Side-chain replacements in an antibody Fv against RimM

The target is the PRC barrel domain of ribosome maturation factor RimM from Brucella ovis. The site spans strands, loops and a little helix, and its surface mixes acidic side chains, hydrophobic side chains and a run of glycines.

Target sequence: EDEFFQTDLIGLEAVDGDGKSYGVVSAIFDFGGGDLIELSEKGKRPMLIPFTEAAVPEIDFDKGIIKVEPHAAG

Starting Fv sequences: VH: EVQLVQSGAEVKKPGSSVKVSCKASGGSISNYAISWVRQAPGQGLEWMGGIALMFGLINYAQKFQGRVTITADESTSTAYMELSSLRSEDTAVYYCAREDDEPNSPTIWGQGTLVTVSS VL: NFMLTQPHSVSESPGKTVTISCTRSSGSIRYYSVYWYQQRPGSAPTTVIYRNPNRSSGVPDRFSGSIDSSSNSASLTISGLKTEDEADYYCQSADNDGKGLVFGGGTKLTVL

The predicted pose of the binder on its target:
Amino acid sequence: EDEFFQTDLIGLEAVDGDGKSYGVVSAIFDFGGGDLIELSEKGKRPMLIPFTEAAVPEIDFDKGIIKVEPHAAG
Amino acid sequence: EVQLVQSGAEVKKPGSSVKVSCKASGGSISNYAISWVRQAPGQGLEWMGGIALMFGLINYAQKFQGRVTITADESTSTAYMELSSLRSEDTAVYYCAREDDEPNSPTIWGQGTLVTVSS
Amino acid sequence: NFMLTQPHSVSESPGKTVTISCTRSSGSIRYYSVYWYQQRPGSAPTTVIYRNPNRSSGVPDRFSGSIDSSSNSASLTISGLKTEDEADYYCQSADNDGKGLVFGGGTKLTVL
Repeated sequence: EDEFFQTDLIGLEAVDGDGKSYGVVSAIFDFGGGDLIELSEKGKRPMLIPFTEAAVPEIDFDKGIIKVEPHAAG
Repeated sequence: EVQLVQSGAEVKKPGSSVKVSCKASGGSISNYAISWVRQAPGQGLEWMGGIALMFGLINYAQKFQGRVTITADESTSTAYMELSSLRSEDTAVYYCAREDDEPNSPTIWGQGTLVTVSS
Repeated sequence: NFMLTQPHSVSESPGKTVTISCTRSSGSIRYYSVYWYQQRPGSAPTTVIYRNPNRSSGVPDRFSGSIDSSSNSASLTISGLKTEDEADYYCQSADNDGKGLVFGGGTKLTVL
């Protein structure tokens, strides 16, 4: 089986191309046109980004990370 | 058990508008996305647009942009789709569908509303 | 803009297995949850698979969904075909910007 459930993303660390951490994936939401992922970091308000190829260009389960482009949804 | 109950069939003249309602019986629409999907006779399913009240988001398919308006009334658990400037090719069965805003349940479909546009 | 391409029709005998494909023309299918709907003549669609590979309650386990990343496609596989499985089947996913939904063109399944 070469598929994953979006819930498999929960717990992965979100980092951008500069290495900045945006916390971990804490929830997945469906908003009628696709999925939103919630990124949670201690001491900060949760951040929602669309789960699209542009906003999440890389998923690496072996390293436990996703690469994010938090402004790509604009 | 939640059911989506839609308003009854309508016959409309070209150039007029239609507003179809979709009531969530036995539940609410507040934490859900409601999509509107139509099916012309003998044709496939075509997404028109949707509303996600929890996120304050409304999206329309580009084909219908400017002619479709989707609204909702949380107090009555009812979503609405209004299509204006009707043409004969708008003759179709119009469905609402509810998707859970969390990924834990299947899509629920309304029974469909036939809208016939004829002179 | 992208398409979900399904075969127009498939047929197979009772007791056999059929696979209905759904190929995404752009954007990696793994990002965009895939749904499968069954529609019998004169009826509203019903959900068979939601957020692949989850089966709806009451759907027998002979229905299964899968993803093949190398062909950028999803498949609905129905084993142990019964005449009651005869219906139209639609796949659905989100567009590349995550702001809209797209349906496949539908596949008519005939059980001969």

Binder residues are marked HC (heavy chain) or LC (light chain) and numbered sequentially along each chain, not by an antibody scheme. All structures and binding outcomes here are computed predictions, not measurements. Each variant is built on and compared with the reference, the best design so far, which at first is the starting Fv.

Variant 1. HC F55H, in CDR-H2, is predicted to leave binding about the same, and the reference stays. HC Phe55 lies against target Phe29, Phe31, Leu36 and Leu48, whereas the smaller, more polar histidine keeps only Phe29. Some LC contacts also lapse, but new packing, including HC Met54 against target Phe29, may compensate.

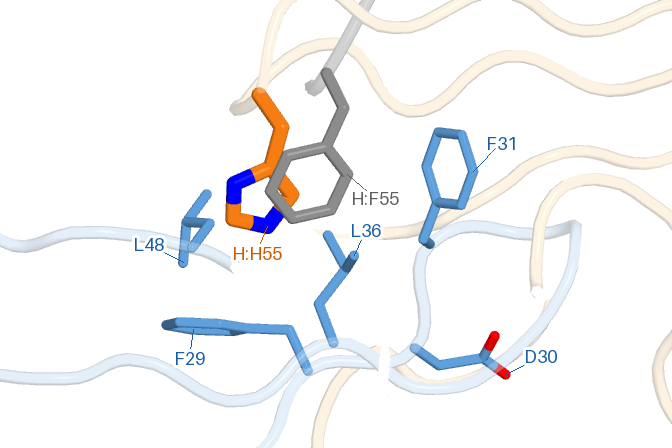
HC F55H near target Phe29, Phe31, Leu36 and Leu48, with the old side chain gray, the new one orange and target residues blue. Here and below, any dashes link polar atoms that lie close in one sampled model; only those that persist from model to model count as bonds in the text.

Variant 2. With LC Y32W, in CDR-L1, the Fv is predicted to bind more weakly, so the tyrosine is retained. LC Tyr32 rests on target Thr52 and hydrogen bonds to the backbone of Glu53. The bulkier indole lacks the hydroxyl and may fit poorly, although this variant cannot be placed reliably enough to tell.

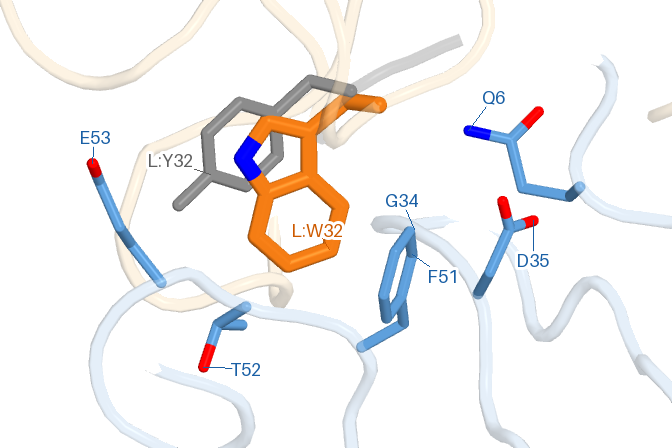
LC Y32W laid onto the reference pose, near target Phe51, Thr52 and Glu53.

Variant 3. HC A52I + LC S33K, in CDR-H2 and CDR-L1, makes little difference to predicted binding and is set aside. HC Ile52 meets target Phe31 as alanine does. LC Ser33 hydrogen bonds to target Gln6 and Asp35, while lysine bonds to and lies against Gln6 alone. Elsewhere, added packing against target Phe29 and Phe31 may offset losses that include a backbone hydrogen bond to Asp30.

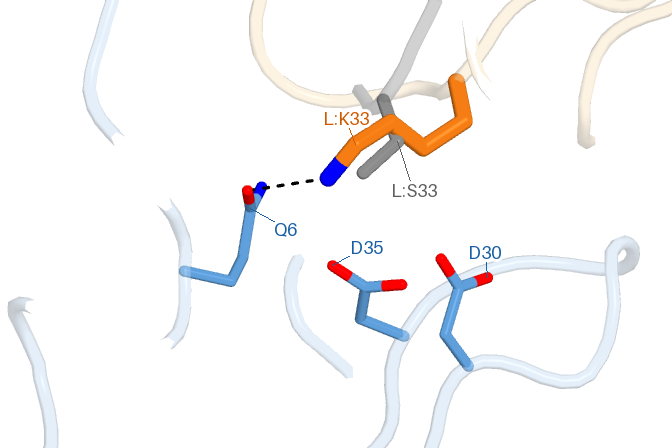
LC S33K with target Gln6, Asp30 and Asp35.

Variant 4. HC E99K, in CDR-H3, is predicted to boost binding, and this variant becomes the reference. HC Glu99 holds a negative charge close to target Asp30, whereas lysine settles against that aspartate with the opposite charge. Relief of electrostatic repulsion is the likely reason for the gain.

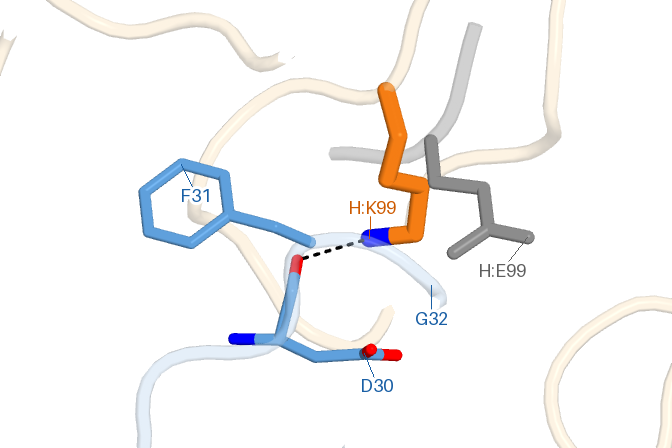
HC E99K with target Asp30, Phe31 and Gly32.

Variant 5. LC G98L, in CDR-L3, leaves predicted binding essentially unchanged and is not kept. The glycine only grazes the target, while leucine reaches target Gly34, Pro50 and Thr52. The contacts do not explain why this extra packing brings no benefit.

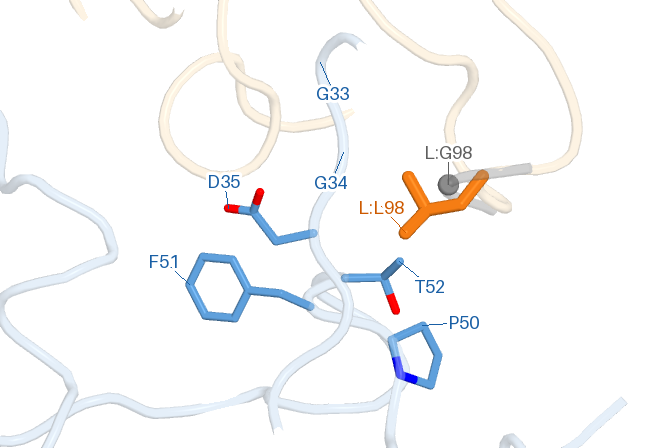
LC G98L with target Gly34, Pro50 and Thr52.

Variant 6. The Fv carrying LC Y31Q + S33G, both in CDR-L1, is predicted to bind far more weakly and is dropped. LC Tyr31 spreads over target Phe51, Thr52, Glu53, Val56 and Ile59 and hydrogen bonds to the Val56 backbone. In this reference, LC Ser33 merely brushes target Gln6 and Asp35. Losing the aromatic ring is a plausible cause, but the replacements are not separated and the modeled complex is too uncertain to interpret.

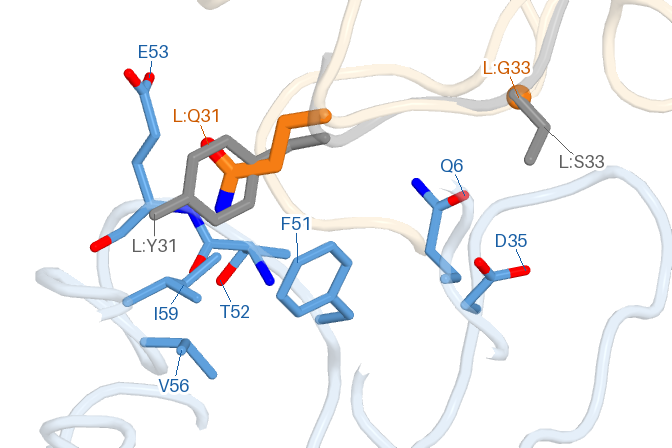
LC Y31Q + S33G laid onto the reference pose, near target Gln6, Asp35, Phe51, Val56 and Ile59.

Variant 7. Predicted binding holds steady with LC L101V, in CDR-L3, and the reference stands. Leucine covers target Gly32 and Gly33, while the shorter valine makes no lasting contact. Other contacts shift, and new ones to target Phe31 from HC Ala33, Met54 and Pro103 may make up the difference.

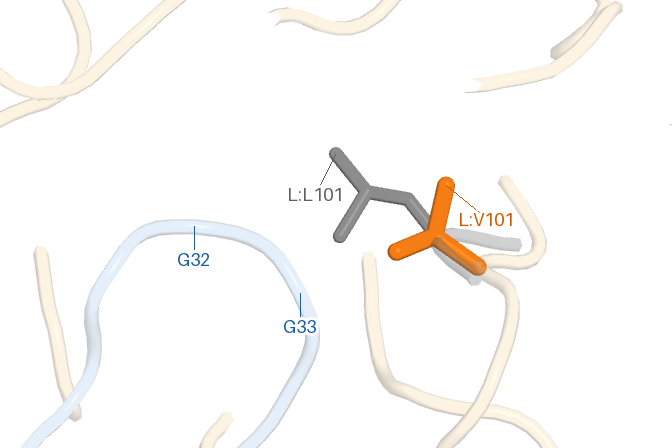
LC L101V with target Gly32 and Gly33.

Variant 8. LC G100E, also in CDR-L3, is predicted to have little effect on binding and is not adopted. Glycine makes only glancing contact with target Gly33, and glutamate finds no steady partner. Its charge probably lies too far from the target's acidic groups to matter.

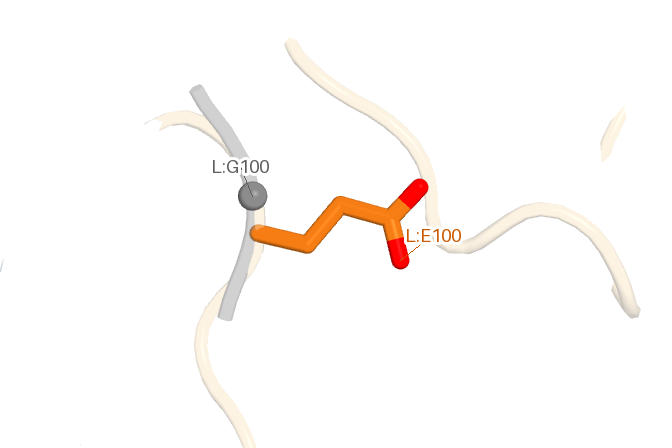
LC G100E, with no target residue close enough to be drawn.

Variant 9. With HC P103Q, in CDR-H3, the Fv is predicted to bind about as tightly as before, so proline stays. Both residues touch target Ile28, but glutamine also lies against Phe29 and hydrogen bonds to its backbone and to Asp35. Polar groups give up bonds to water when they enter an interface, which may cancel the gain.

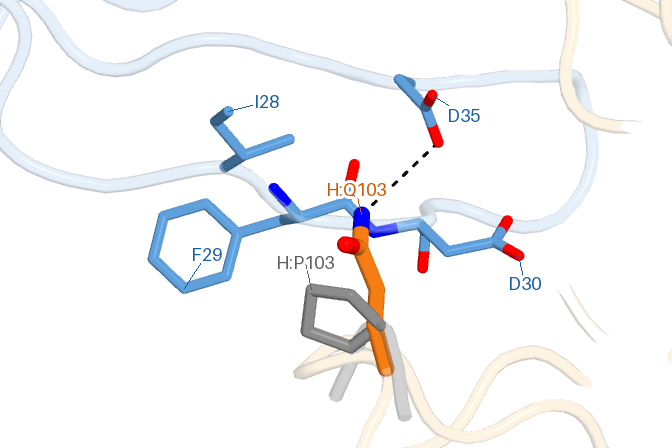
HC P103Q with target Ile28, Phe29 and Asp35.

Variant 10. LC D97Y, in CDR-L3, brings no clear change in predicted binding and is left behind. Aspartate and tyrosine alike only skim target Thr52. At such a peripheral position, neither removing a charge nor adding a ring appears to count for much.

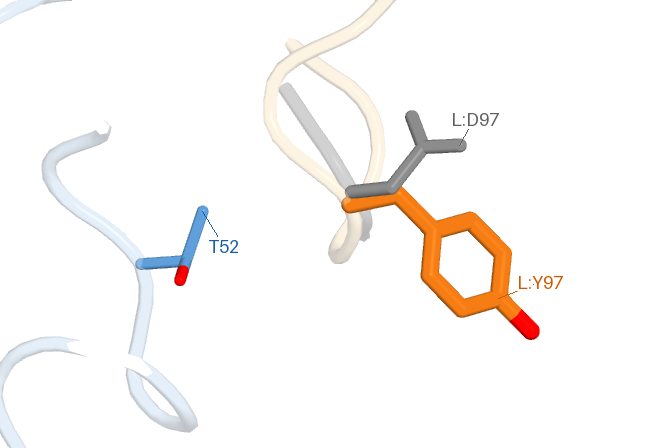
LC D97Y with target Thr52.

Variant 11. LC S33K + P53R, in CDR-L1 and CDR-L2, is predicted to boost binding, and both replacements enter the reference. LC Lys33 trades serine's marginal contacts for a hydrogen bond to the backbone of target Phe4. LC Arg53 gives up proline's packing against target Phe5 for a salt bridge with Glu3, which LC Asn52 now also engages. Positive charge plausibly suits this acidic stretch. The neutral result of variant 3, which includes LC S33K, hints at a role for the arginine, but neither replacement is made alone.

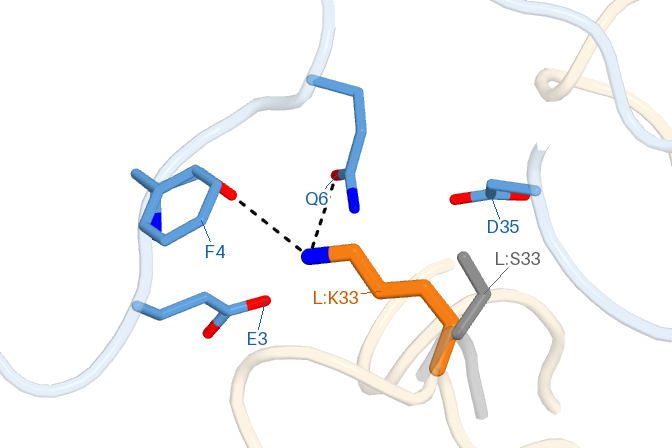
LC S33K with target Glu3, Phe4, Gln6 and Asp35.

Variant 12. LC K33G + Y35R, both in CDR-L1, is predicted to diminish binding, and the reference is retained. Glycine loses the bond to the target Phe4 backbone, while arginine turns the tyrosine's hydrogen bond with target Asp30 into a salt bridge. Glycine may loosen the loop, or arginine may fit less well than the ring. Either way, a new charge pair does not guarantee a net gain.

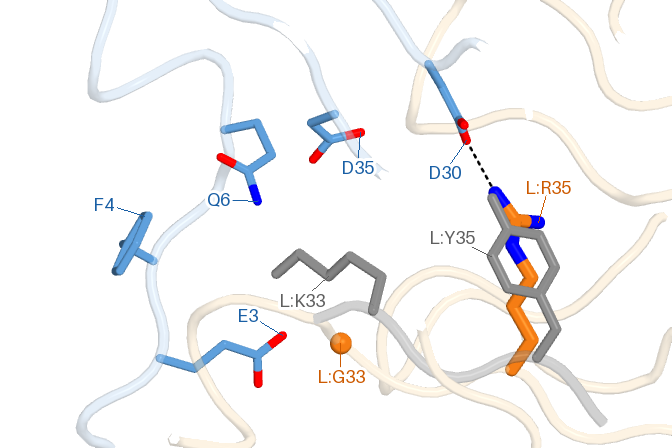
LC K33G + Y35R with target Phe4, Gln6, Asp30 and Asp35.

Variant 13. With LC Y31G + Y35D, again in CDR-L1, the Fv is predicted to bind far more weakly and is discarded. No dependable model of the complex emerges, so any explanation rests on the old contacts. Glycine removes the ring lying across target Phe51, Val56 and their neighbors, and aspartate would put a like charge where LC Tyr35 bonds to target Asp30. Both may contribute, and the loss of LC Tyr31 is shared with variant 6.

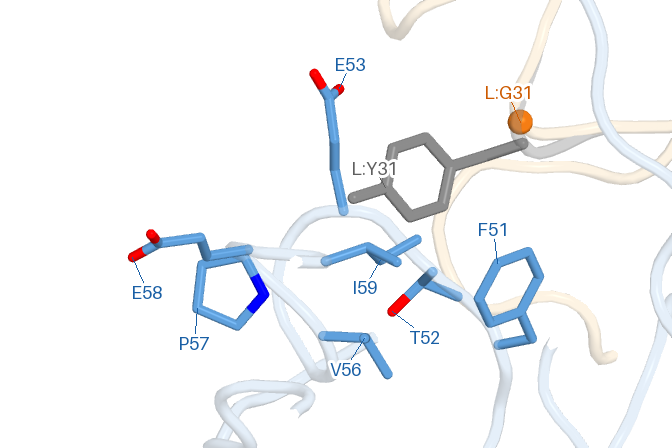
LC Y31G laid onto the reference pose, near target Phe51, Thr52, Glu53, Val56 and Ile59.

Variant 14. HC P103K, in CDR-H3, is predicted to be neutral for binding and is not carried forward. Proline's contact with target Ile28 disappears and lysine finds no stable partner, while LC Arg30 and Tyr31 pick up target Phe4. Positive charge without an acidic partner seems to offer little.

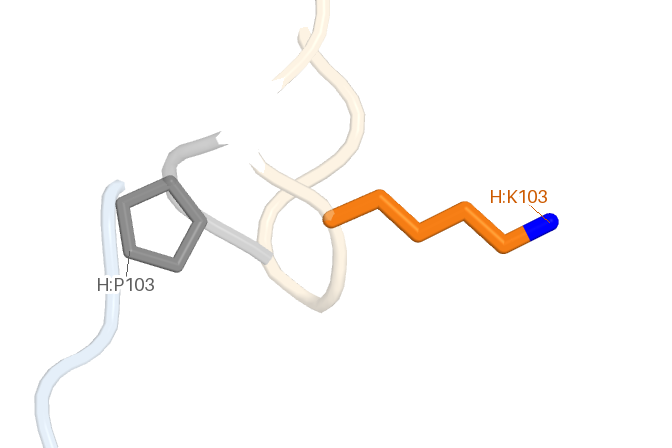
HC P103K, with the old binder laid onto the new pose and no target residue close enough to be drawn.

Variant 15. After HC A52P, in CDR-H2, predicted binding is much the same, and alanine remains. Proline touches target Phe31, as alanine and isoleucine do, while contacts elsewhere are both gained and lost. The position appears to accept nonpolar side chains of several shapes.

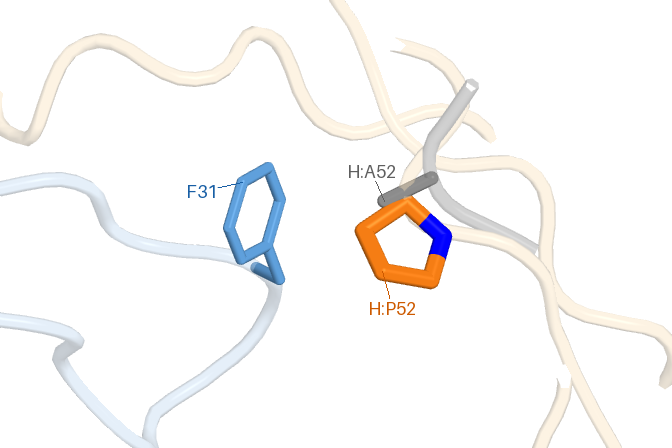
HC A52P with target Phe31.

Variant 16. HC F55I + LC L101E, in CDR-H2 and CDR-L3, is predicted to bind on a par with the reference, which stays in place. Isoleucine keeps target Phe31 and Leu48 but loses Phe29 and Leu36, and glutamate keeps target Gly32 but loses Gly33. Together with variants 1 and 7, this suggests that neither position demands its original side chain.

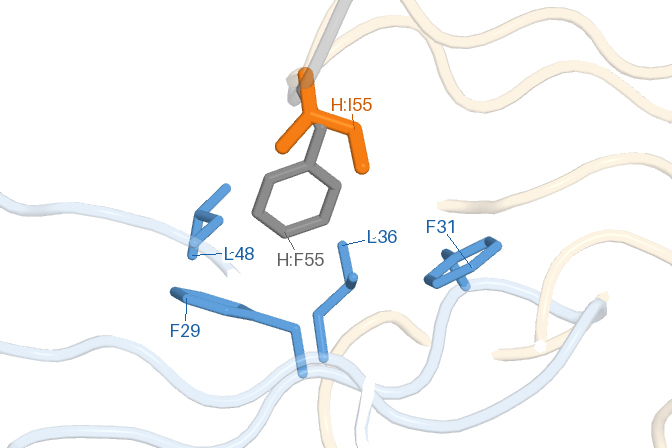
HC F55I with target Phe29, Phe31, Leu36 and Leu48.

Variant 17. With HC D101V, in CDR-H3, the Fv is predicted to bind more tightly and becomes the reference. Valine preserves the backbone-to-backbone hydrogen bond with target Asp30 and adds packing against Phe29 and Phe31. The LC also gains contacts with target Phe4 and Asp30. A nonpolar side chain probably suits these aromatic and acidic surroundings better than a carboxylate does.

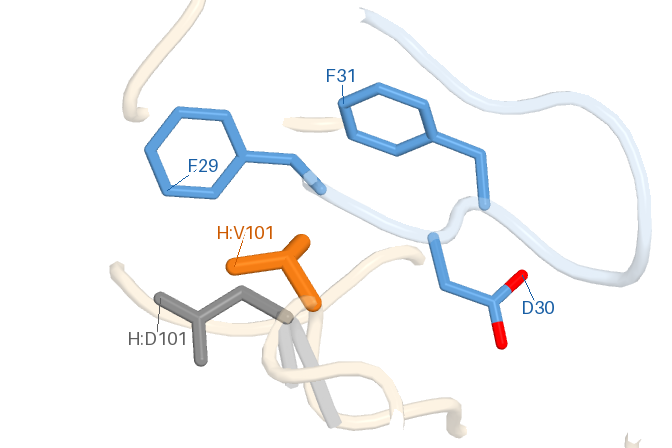
HC D101V with target Phe29, Asp30 and Phe31.

Variant 18. LC K33P, in CDR-L1, leaves predicted binding about level, so lysine is kept. Its hydrogen bonds to the backbone of target Phe4 and Gly33 give way to faint contact with Gln6 and Asp35. The salt bridge from HC Lys99 to target Asp30 and the packing of HC Val101 also lapse. New contacts, from LC Arg53 to target Phe5 and from LC Gly100 to target Gly33, may compensate, and lysine itself appears dispensable at LC position 33.

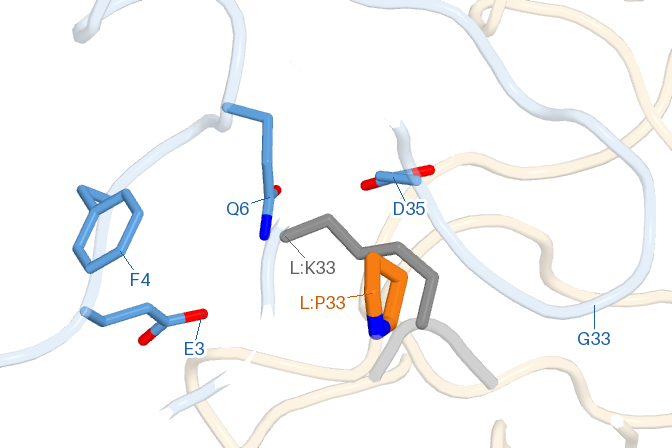
LC K33P with target Phe4, Gln6, Gly33 and Asp35.

The best design of the series is variant 17, which carries HC E99K + D101V and LC S33K + P53R. It is predicted to bind far more tightly than the starting Fv, and its interface is modeled with confidence.

Final Fv sequences: VH: EVQLVQSGAEVKKPGSSVKVSCKASGGSISNYAISWVRQAPGQGLEWMGGIALMFGLINYAQKFQGRVTITADESTSTAYMELSSLRSEDTAVYYCARKDVEPNSPTIWGQGTLVTVSS VL: NFMLTQPHSVSESPGKTVTISCTRSSGSIRYYKVYWYQQRPGSAPTTVIYRNRNRSSGVPDRFSGSIDSSSNSASLTISGLKTEDEADYYCQSADNDGKGLVFGGGTKLTVL

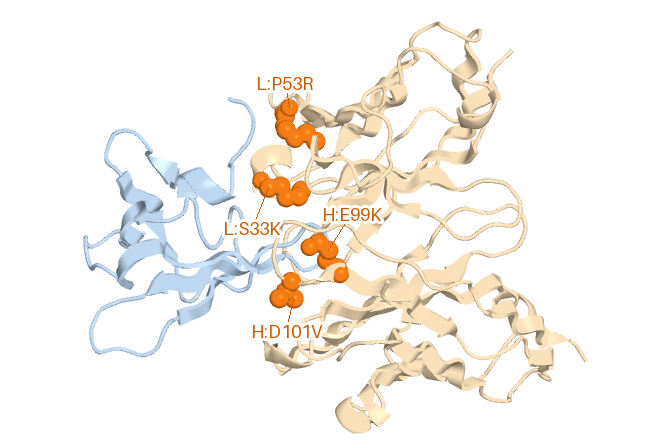
The whole final complex, with the target pale blue, the binder pale orange and the side chains that differ from the start as orange spheres.

Against this target, the predictions favor a binder that answers acidic residues locally. In CDR-H3, that means lysine at HC 99 beside target Asp30 and a small hydrophobic residue such as valine at HC 101 beside target Phe29 and Phe31. Since their side-chain contacts can lapse without a net penalty, removing the original carboxylates may be much of the benefit. In CDR-L2, LC Arg51 pairs with target Asp30 and Asp35, and LC Arg53, favored together with LC Lys33, pairs with target Glu3.

The predictions also favor keeping the CDR-L1 tyrosines: LC Tyr31 on the patch around target Phe51 and Val56, LC Tyr32 at target Thr52 and Glu53, and LC Tyr35 at target Asp30. Each offers a flat ring and a hydrogen bond, although only LC Tyr32 is tested alone. HC 52, 55 and 103 and the tested CDR-L3 positions tolerate change without rewarding it. The choices to avoid are acidic residues at HC 99 and 101, tryptophan at LC 32, and combinations that remove LC Tyr31 or Tyr35 while putting glycine into that loop.